Interviewer: The target is a MobA/VirD2-like nuclease domain-containing protein from Alistipes: MIGKLSKSESLRTVIEYVLKNDHSRLIACEGILVGDYHNEEWLEQMISDFEDQTLLHDPVAKAAGHISLSFHPNDAPQMTDFRMVKIAREYMQCMGIDNTQYVIVRHTNTAHPHLHIVYNRICNDGKLIPDRNERFRNVRFCKALSFKYGLTLGERQK

The starting nanobody, numbered sequentially along its chain, is: QVQLQESGGGLVQAGGSLRLSCAASGGISRLNEMAWFRQAPGKAREFAAGIVTGDGRTDYEDSVKGRFTISRDNAKNTMYLQMNSLKPEDTAVYYCAAMTFFFVVIARAAEFYNYWGKGTQVTVSS

In silico complex, binder last:
Amino acid sequence: MIGKLSKSESLRTVIEYVLKNDHSRLIACEGILVGDYHNEEWLEQMISDFEDQTLLHDPVAKAAGHISLSFHPNDAPQMTDFRMVKIAREYMQCMGIDNTQYVIVRHTNTAHPHLHIVYNRICNDGKLIPDRNERFRNVRFCKALSFKYGLTLGERQK
Amino acid sequence: QVQLQESGGGLVQAGGSLRLSCAASGGISRLNEMAWFRQAPGKAREFAAGIVTGDGRTDYEDSVKGRFTISRDNAKNTMYLQMNSLKPEDTAVYYCAAMTFFFVVIARAAEFYNYWGKGTQVTVSS
Repeated sequence: MIGKLSKSESLRTVIEYVLKNDHSRLIACEGILVGDYHNEEWLEQMISDFEDQTLLHDPVAKAAGHISLSFHPNDAPQMTDFRMVKIAREYMQCMGIDNTQYVIVRHTNTAHPHLHIVYNRICNDGKLIPDRNERFRNVRFCKALSFKYGLTLGERQK
Repeated sequence: QVQLQESGGGLVQAGGSLRLSCAASGGISRLNEMAWFRQAPGKAREFAAGIVTGDGRTDYEDSVKGRFTISRDNAKNTMYLQMNSLKPEDTAVYYCAAMTFFFVVIARAAEFYNYWGKGTQVTVSS
């Protein structure tokens, strides 16, 4: 399992990248109303819900968190929506992403099973999720979760 | 914190109707699923009906299907359970439950629900 991390100043930009396409499927959400996000009204409601929560904190440069988790093609038979959501939630817990809004979206456009997490760095209580050493923590926890779930290791992803 | 308050319970004759209400207040988290559970004396809490708050999808336990209707007024942040053709076996404490998480289908197991009301008694006399 390989994790890629980014942050953005625009929740709209990240949400549109992740969901406004023909290869995405919303598989879970937290603190965000579920609906037909292919419908513009529902997508706008999702964006509004995320943006409203950022108002609980003084302005920050990059309130939008974005994570891509990619799995080896050999793991595809075990990568059900349930397993992907379970791994993604455990990953977030390990990374200290807690008590906040997020969506988990499966993409089907490559041979590598992968998901995207969009999360609010401004928590439900208005605190900012810190990003200190997150690249190191990402490598550590991706390795640990790969062992825990018996995921394929040691191959480079293309 | 999210708080749930049930109302509308009481005593009714078999074949009668009741409407339960659950008002949600407090907290800033969106509630994605709301449900009614019921508990008869000496039994575990059992799923009765659930609703996805965003798109209105519903699910019913087989014994209440066709007799009970779950609905939600999003403007009032209130869930309802319309109970028709009531039977003595519907006698229970009815609990409102809610959760901020959504995954694929309506959760029927009580352990998935984060928030609970105190319950309202429904008694159906023969």

Designer: All structures and binding changes here are computed predictions, not measurements.

Interviewer: What happens with the binder substitutions R30Q in CDR1 and F103L in CDR3?

Designer: The predicted effect is about neutral, so the start remains the working design. Binder R30 lay against target G31, I32 and L33 and formed a salt bridge with D49, whereas glutamine only grazes L33. Leucine at 103 keeps the phenylalanine's contacts with target helix residues F82 and V85 but loses D81. Binder F102 gains packing on target L26 and A28, which may offset the losses.

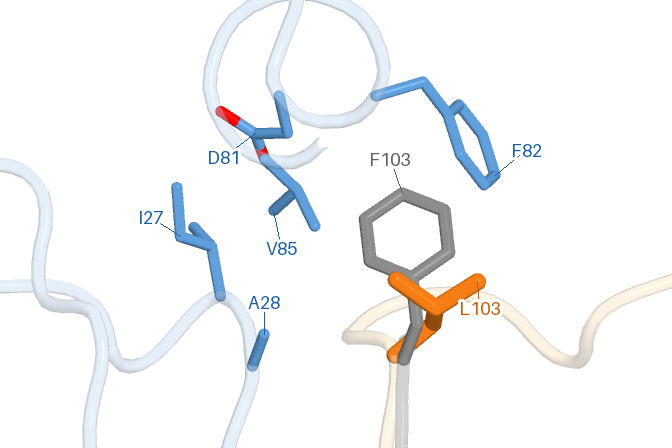
F103L, with the old side chain gray, the new one orange, and target I27, A28, D81, F82 and V85 blue. Throughout, dashed lines are the polar contacts of just the one model drawn; the text follows the consensus of the predictions, so the two can differ.

Interviewer: What about S29K and L31I, both in CDR1?

Designer: Predicted binding is essentially unchanged, and neither is kept. Binder S29 brushed target N124, and lysine finds no stable partner. Position 31 skims target L33 with either side chain, so both positions appear peripheral.

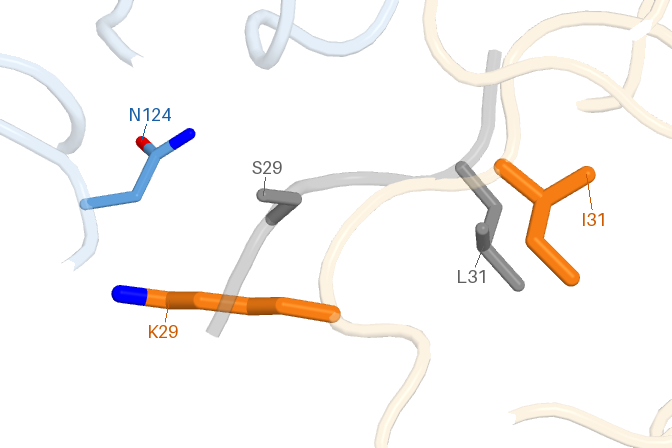
S29K and L31I, shown with target N124.

Interviewer: And L31K with F103R?

Designer: That is a poorer predicted binder, and it is dropped. It cannot be placed reliably, so its contacts are unknown. Binder L31 hardly met the target, but F103 rested on target D81, F82 and V85. A charged arginine may suit that largely hydrophobic patch badly, though the lysine could also contribute.

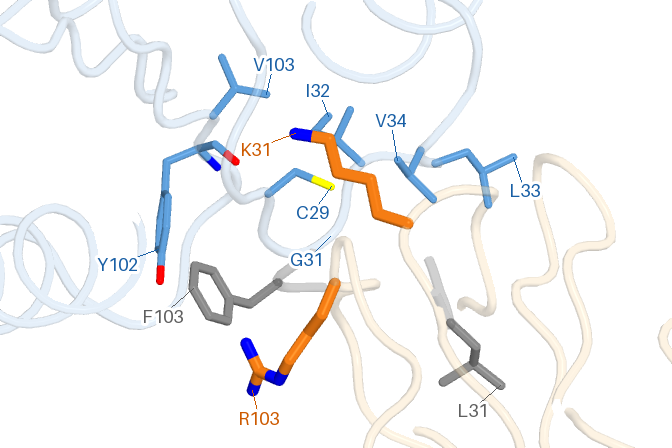
F103R and L31K laid onto the earlier design's pose, with target residues including C29, L33, V34 and Y102.

Interviewer: How do G54K in CDR2 and V105N in CDR3 fare?

Designer: The predicted effect is positive, and both enter the working design. Binder G54 only skimmed target L33, V34 and W42, while lysine packs against W42, a ring well suited to its long aliphatic stem. Position 105 has no persistent contact before or after, but neighbouring V104 gains packing on target I27. Binder R30 also trades its salt bridge with target D49 for a hydrogen bond to Q53. Either substitution could be responsible.

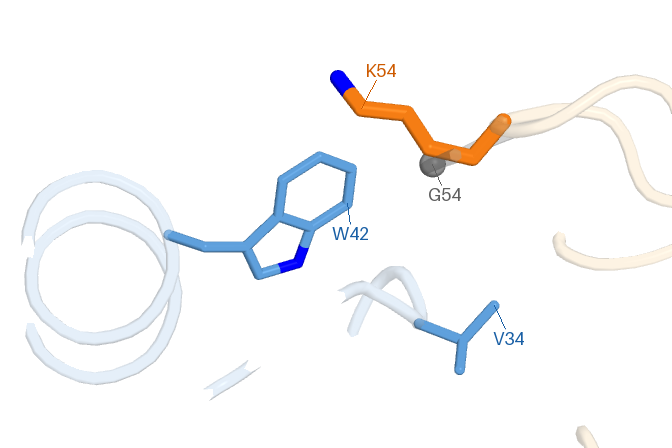
G54K beside target V34 and W42.

Interviewer: The next step pairs the reversal K54G with F102V in CDR3. What follows?

Designer: A much poorer predicted binder, so the working design stands. Binder K54 had leaned on target W42, while F102 packed against target C29 and V34 and made a backbone hydrogen bond with C29. Both substitutions remove bulk, which might cost packing, but there is no trustworthy pose to show it.

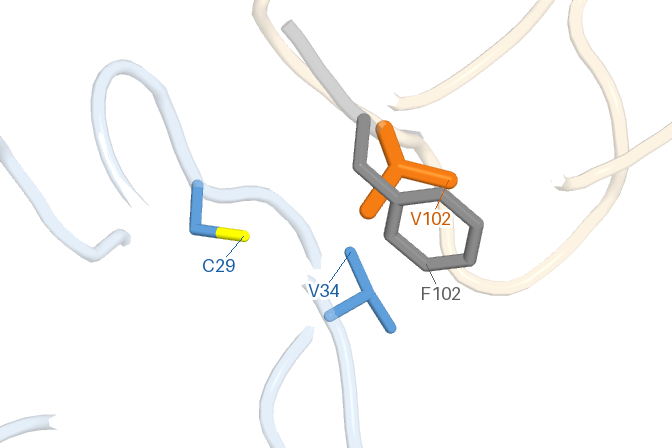
F102V with target C29 and V34.

Interviewer: What if F102V comes with R108E, also in CDR3?

Designer: The predicted effect is strongly positive, and both are carried forward. Valine, which favors extended backbones, keeps the hydrogen bond and packing with target C29 but loses V34. Binder R108 had no stable contact, and glutamate just reaches target F82. The pose shifts: binder R30 forms a salt bridge with target E30, and binder N32 and K54 engage target G31.

The contacts at the substituted positions do not explain so large a gain. The charge reversal may change how the loop sits, but that is an inference. Evidently the model accepts V102 in some backgrounds.

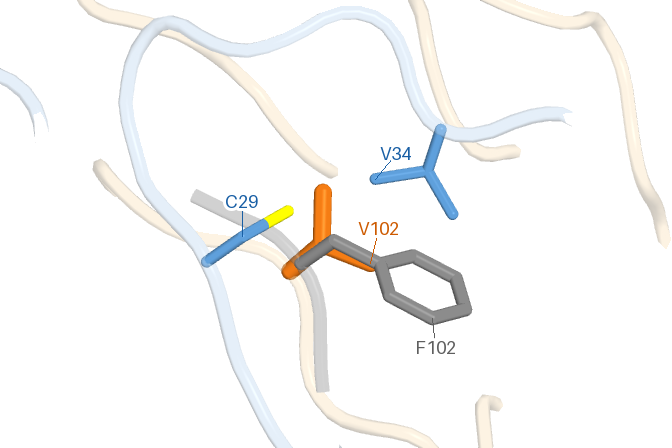
F102V alongside target C29 and V34.

Interviewer: What comes of R30F together with R57K in CDR2?

Designer: This variant is a far poorer predicted binder and is set aside. In the shifted pose, binder R30 formed salt bridges with target E30 and D98 and lay against N99, while binder R57 only brushed target V34. Phenylalanine cannot pair with those acidic side chains, a plausible cause, although the variant has no dependable pose and neither substitution is isolated.

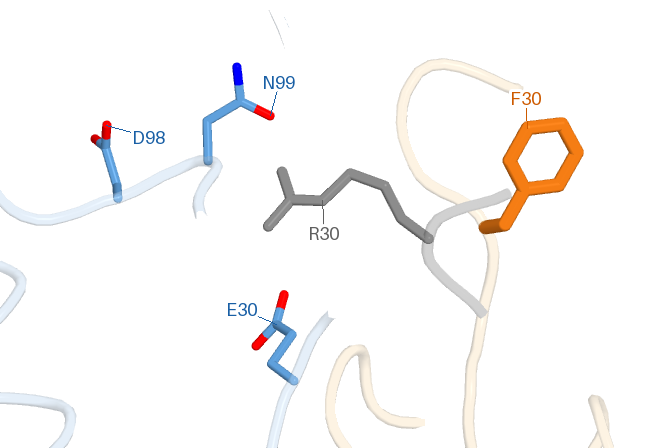
R30F with target E30, D98 and N99.

Interviewer: How about F101G and F103W in CDR3?

Designer: The predicted effect is strongly negative, and neither is retained. Binder F101 spanned target strand residues A28 and E30 and helix residues V85 and R89. Glycine removes that bridging side chain, while tryptophan asks the patch around target F82 and V85 to take a larger ring. Either might disrupt the fit, but no reliable complex emerges.

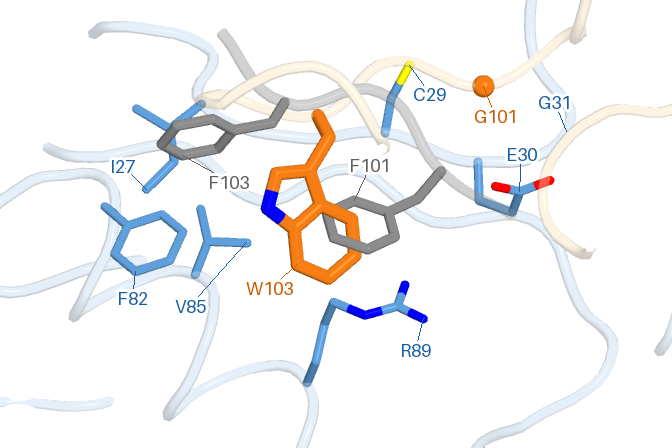
F103W and F101G among target residues including C29, E30, F82, V85 and R89.

Interviewer: And K54G paired with A110G in CDR3?

Designer: This is a better predicted binder and becomes the working design. Position 54 gives up packing on target G31 and again lightly touches L33, V34 and W42. Next door, binder D55 gains a backbone hydrogen bond with target V34. Binder T100 regains hydrogen bonds to target E30 and the G31 backbone, as binder R30 and N32 lose theirs to those residues, including the salt bridge.

Position 110 has no lasting contact either way. The glycines may let the loops settle into better backbone pairing, though their contributions cannot be separated. Since steps both to and from K54 have improved the prediction, its value probably depends on context.

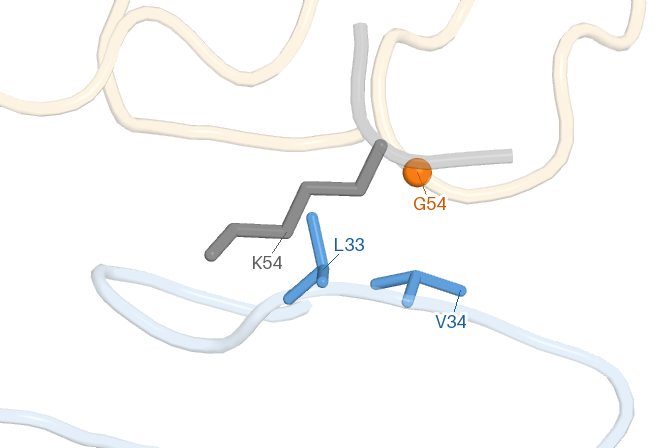
K54G with target L33 and V34, the old binder laid onto the new pose.

Interviewer: What do R30W and F101S do?

Designer: Their predicted effect is negative, so the working design is unchanged. Binder R30 by now only grazed target L33 and D49, and tryptophan finds no steady partner. Binder F101 nestled among target A28, C29, E30, V85, R89 and Y102, whereas serine offers just a hydrogen bond involving the backbone, to E30. Binder E111 and F112 also lose packing on target K86 and R89, respectively. Loss of the ring seems the likelier cause.

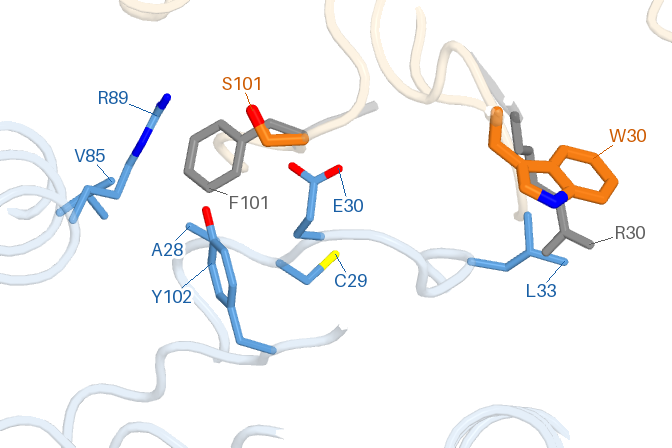
F101S and R30W with target residues including A28, E30, L33, V85, R89 and Y102.

Interviewer: Suppose the substitutions are F101L and F103V?

Designer: The result is a much poorer predicted binder, which is discarded. Both side chains stay hydrophobic, yet the variant cannot be positioned with confidence. Leucine may not fill the space between target strand and helix as F101 did, and valine may be too short to replace F103 against target F82 and V85. For this pair, hydrophobicity alone appears insufficient.

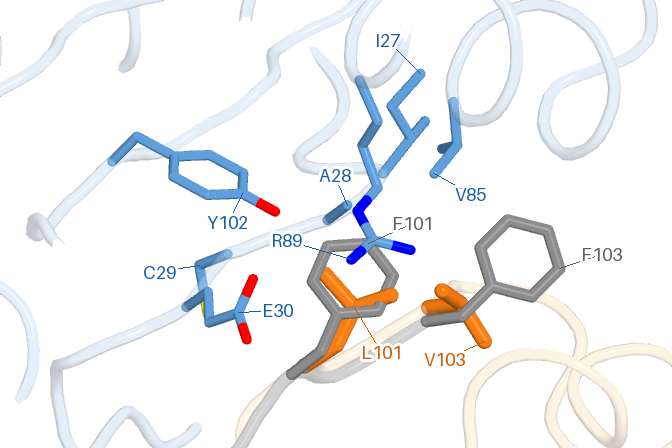
F101L and F103V with target residues including I27, A28, V85, R89 and Y102.

Interviewer: What about T100L and E111Q, both in CDR3?

Designer: The predicted effect is negative, and both are left behind. Binder T100 hydrogen-bonded to target E30 and the G31 backbone; leucine, which has no hydroxyl, merely brushes them. Glutamine at 111 still rests on target F82, but a neutral hydrogen bond replaces the salt bridge to K86. Binder F101 also loses packing on target C29, V85 and Y102, suggesting that one or both polar anchors help seat its ring.

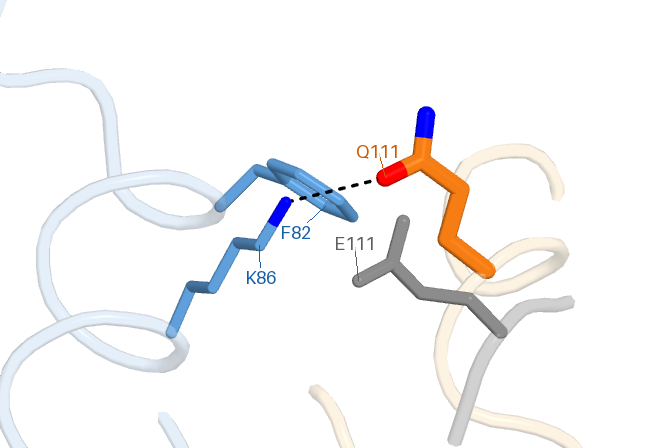
E111Q beside target F82 and K86.

Interviewer: How does F101H with F103D turn out?

Designer: It is a far poorer predicted binder and is not adopted. With no credible pose, the explanation rests on the old contacts. Histidine is smaller and more polar than the ring that lay against target A28, V85 and Y102. Aspartate at 103 would put a negative charge beside target D81 and the hydrophobic F82 and V85, probably an unfavorable setting.

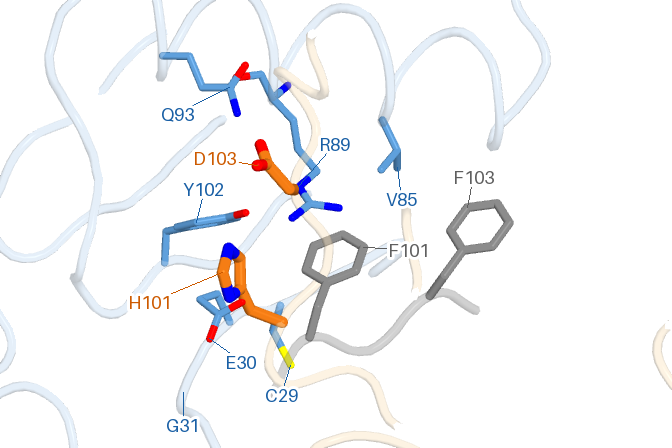
F101H and F103D laid onto the earlier design's pose, with target residues including E30, V85, R89 and Y102.

Interviewer: And G54P with F103A?

Designer: The predicted effect is strongly negative, so neither stays. Alanine loses the packing on target D81, F82 and V85 and only skims I27 and A28, while proline grazes target V34. The pose shifts, and although binder R30 and N32 gain contacts, binder D55 loses its backbone bond to target V34 and binder F101 loses target C29 and V85. Both the missing ring and proline's restricted backbone could contribute.

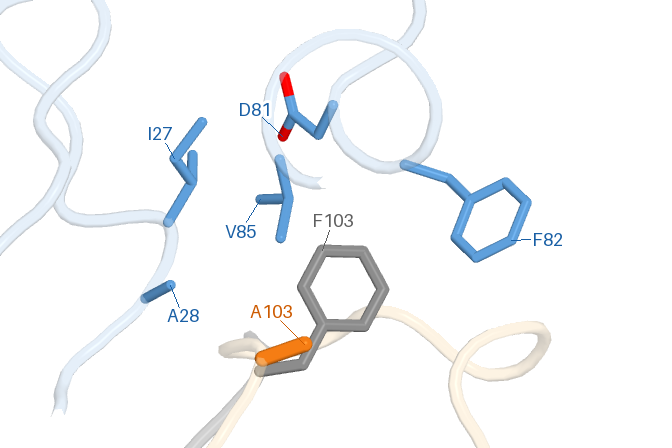
F103A with target I27, A28, D81, F82 and V85.

Interviewer: What happens with F101T and E111M?

Designer: They give a much poorer predicted binder and are not kept. No reliable placement is found. Threonine is probably too small to span the target strand and helix as F101 did, and methionine cannot reproduce the salt bridge from binder E111 to target K86.

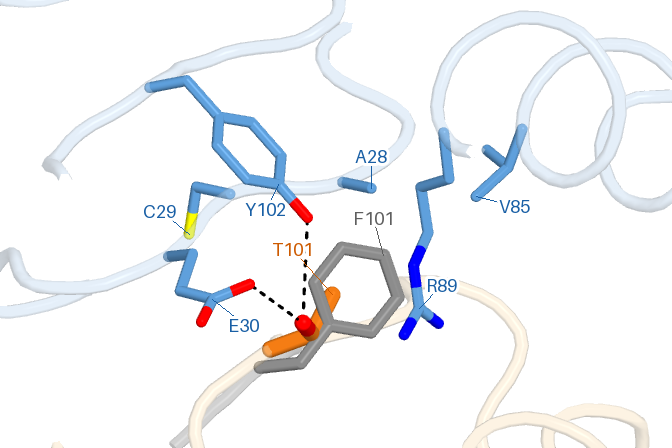
F101T with target A28, C29, E30, V85, R89 and Y102.

Interviewer: Which design is best overall?

Designer: The one carrying F102V, V105N, R108E and A110G, with position 54 back at glycine. It is a far better predicted binder than the start, with a confidently modelled interface: QVQLQESGGGLVQAGGSLRLSCAASGGISRLNEMAWFRQAPGKAREFAAGIVTGDGRTDYEDSVKGRFTISRDNAKNTMYLQMNSLKPEDTAVYYCAAMTFVFVNIAEAGEFYNYWGKGTQVTVSS

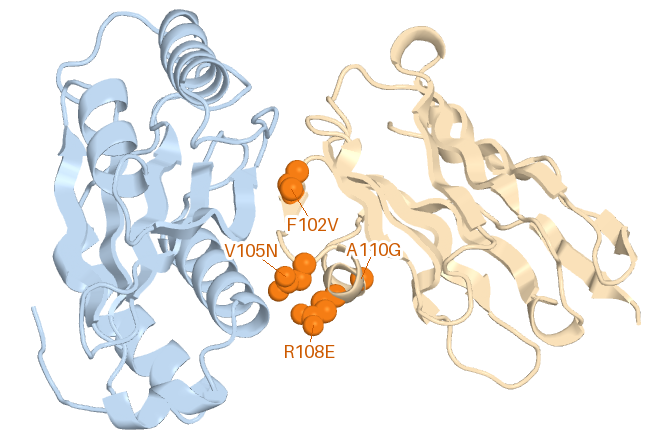
The whole final complex, with the target pale blue, the binder pale orange and the side chains that differ from the start as orange spheres.

Interviewer: What does this target want from a binder?

Designer: The predictions favor a CDR3 that pairs with the target's strand and covers the adjacent helix. Binder T100, V102 and V104 make backbone hydrogen bonds with target G31, C29 and I27, respectively, and D55 in CDR2 does the same with target V34.

They favor phenylalanine at binder 101, between strand and helix, and a large hydrophobic residue at 103 against target F82 and V85, where leucine was tolerated in one pairing. Binder F112 adds aromatic packing on the same helix. Around this core, the preferred residues are a hydrogen-bonding threonine at 100 for target E30 and an acidic side chain at 111 for target K86. Binder N105, E108 and G110 are worth retaining despite little direct contact, though their individual roles are unresolved.

The predictions disfavor variants that shrink F101, put a small or charged residue at 103, remove the polar anchors at 100 and 111, or place an aromatic at 30 or proline at 54. Because the substitutions came in pairs, these preferences are inferences, best supported at 101 and 103.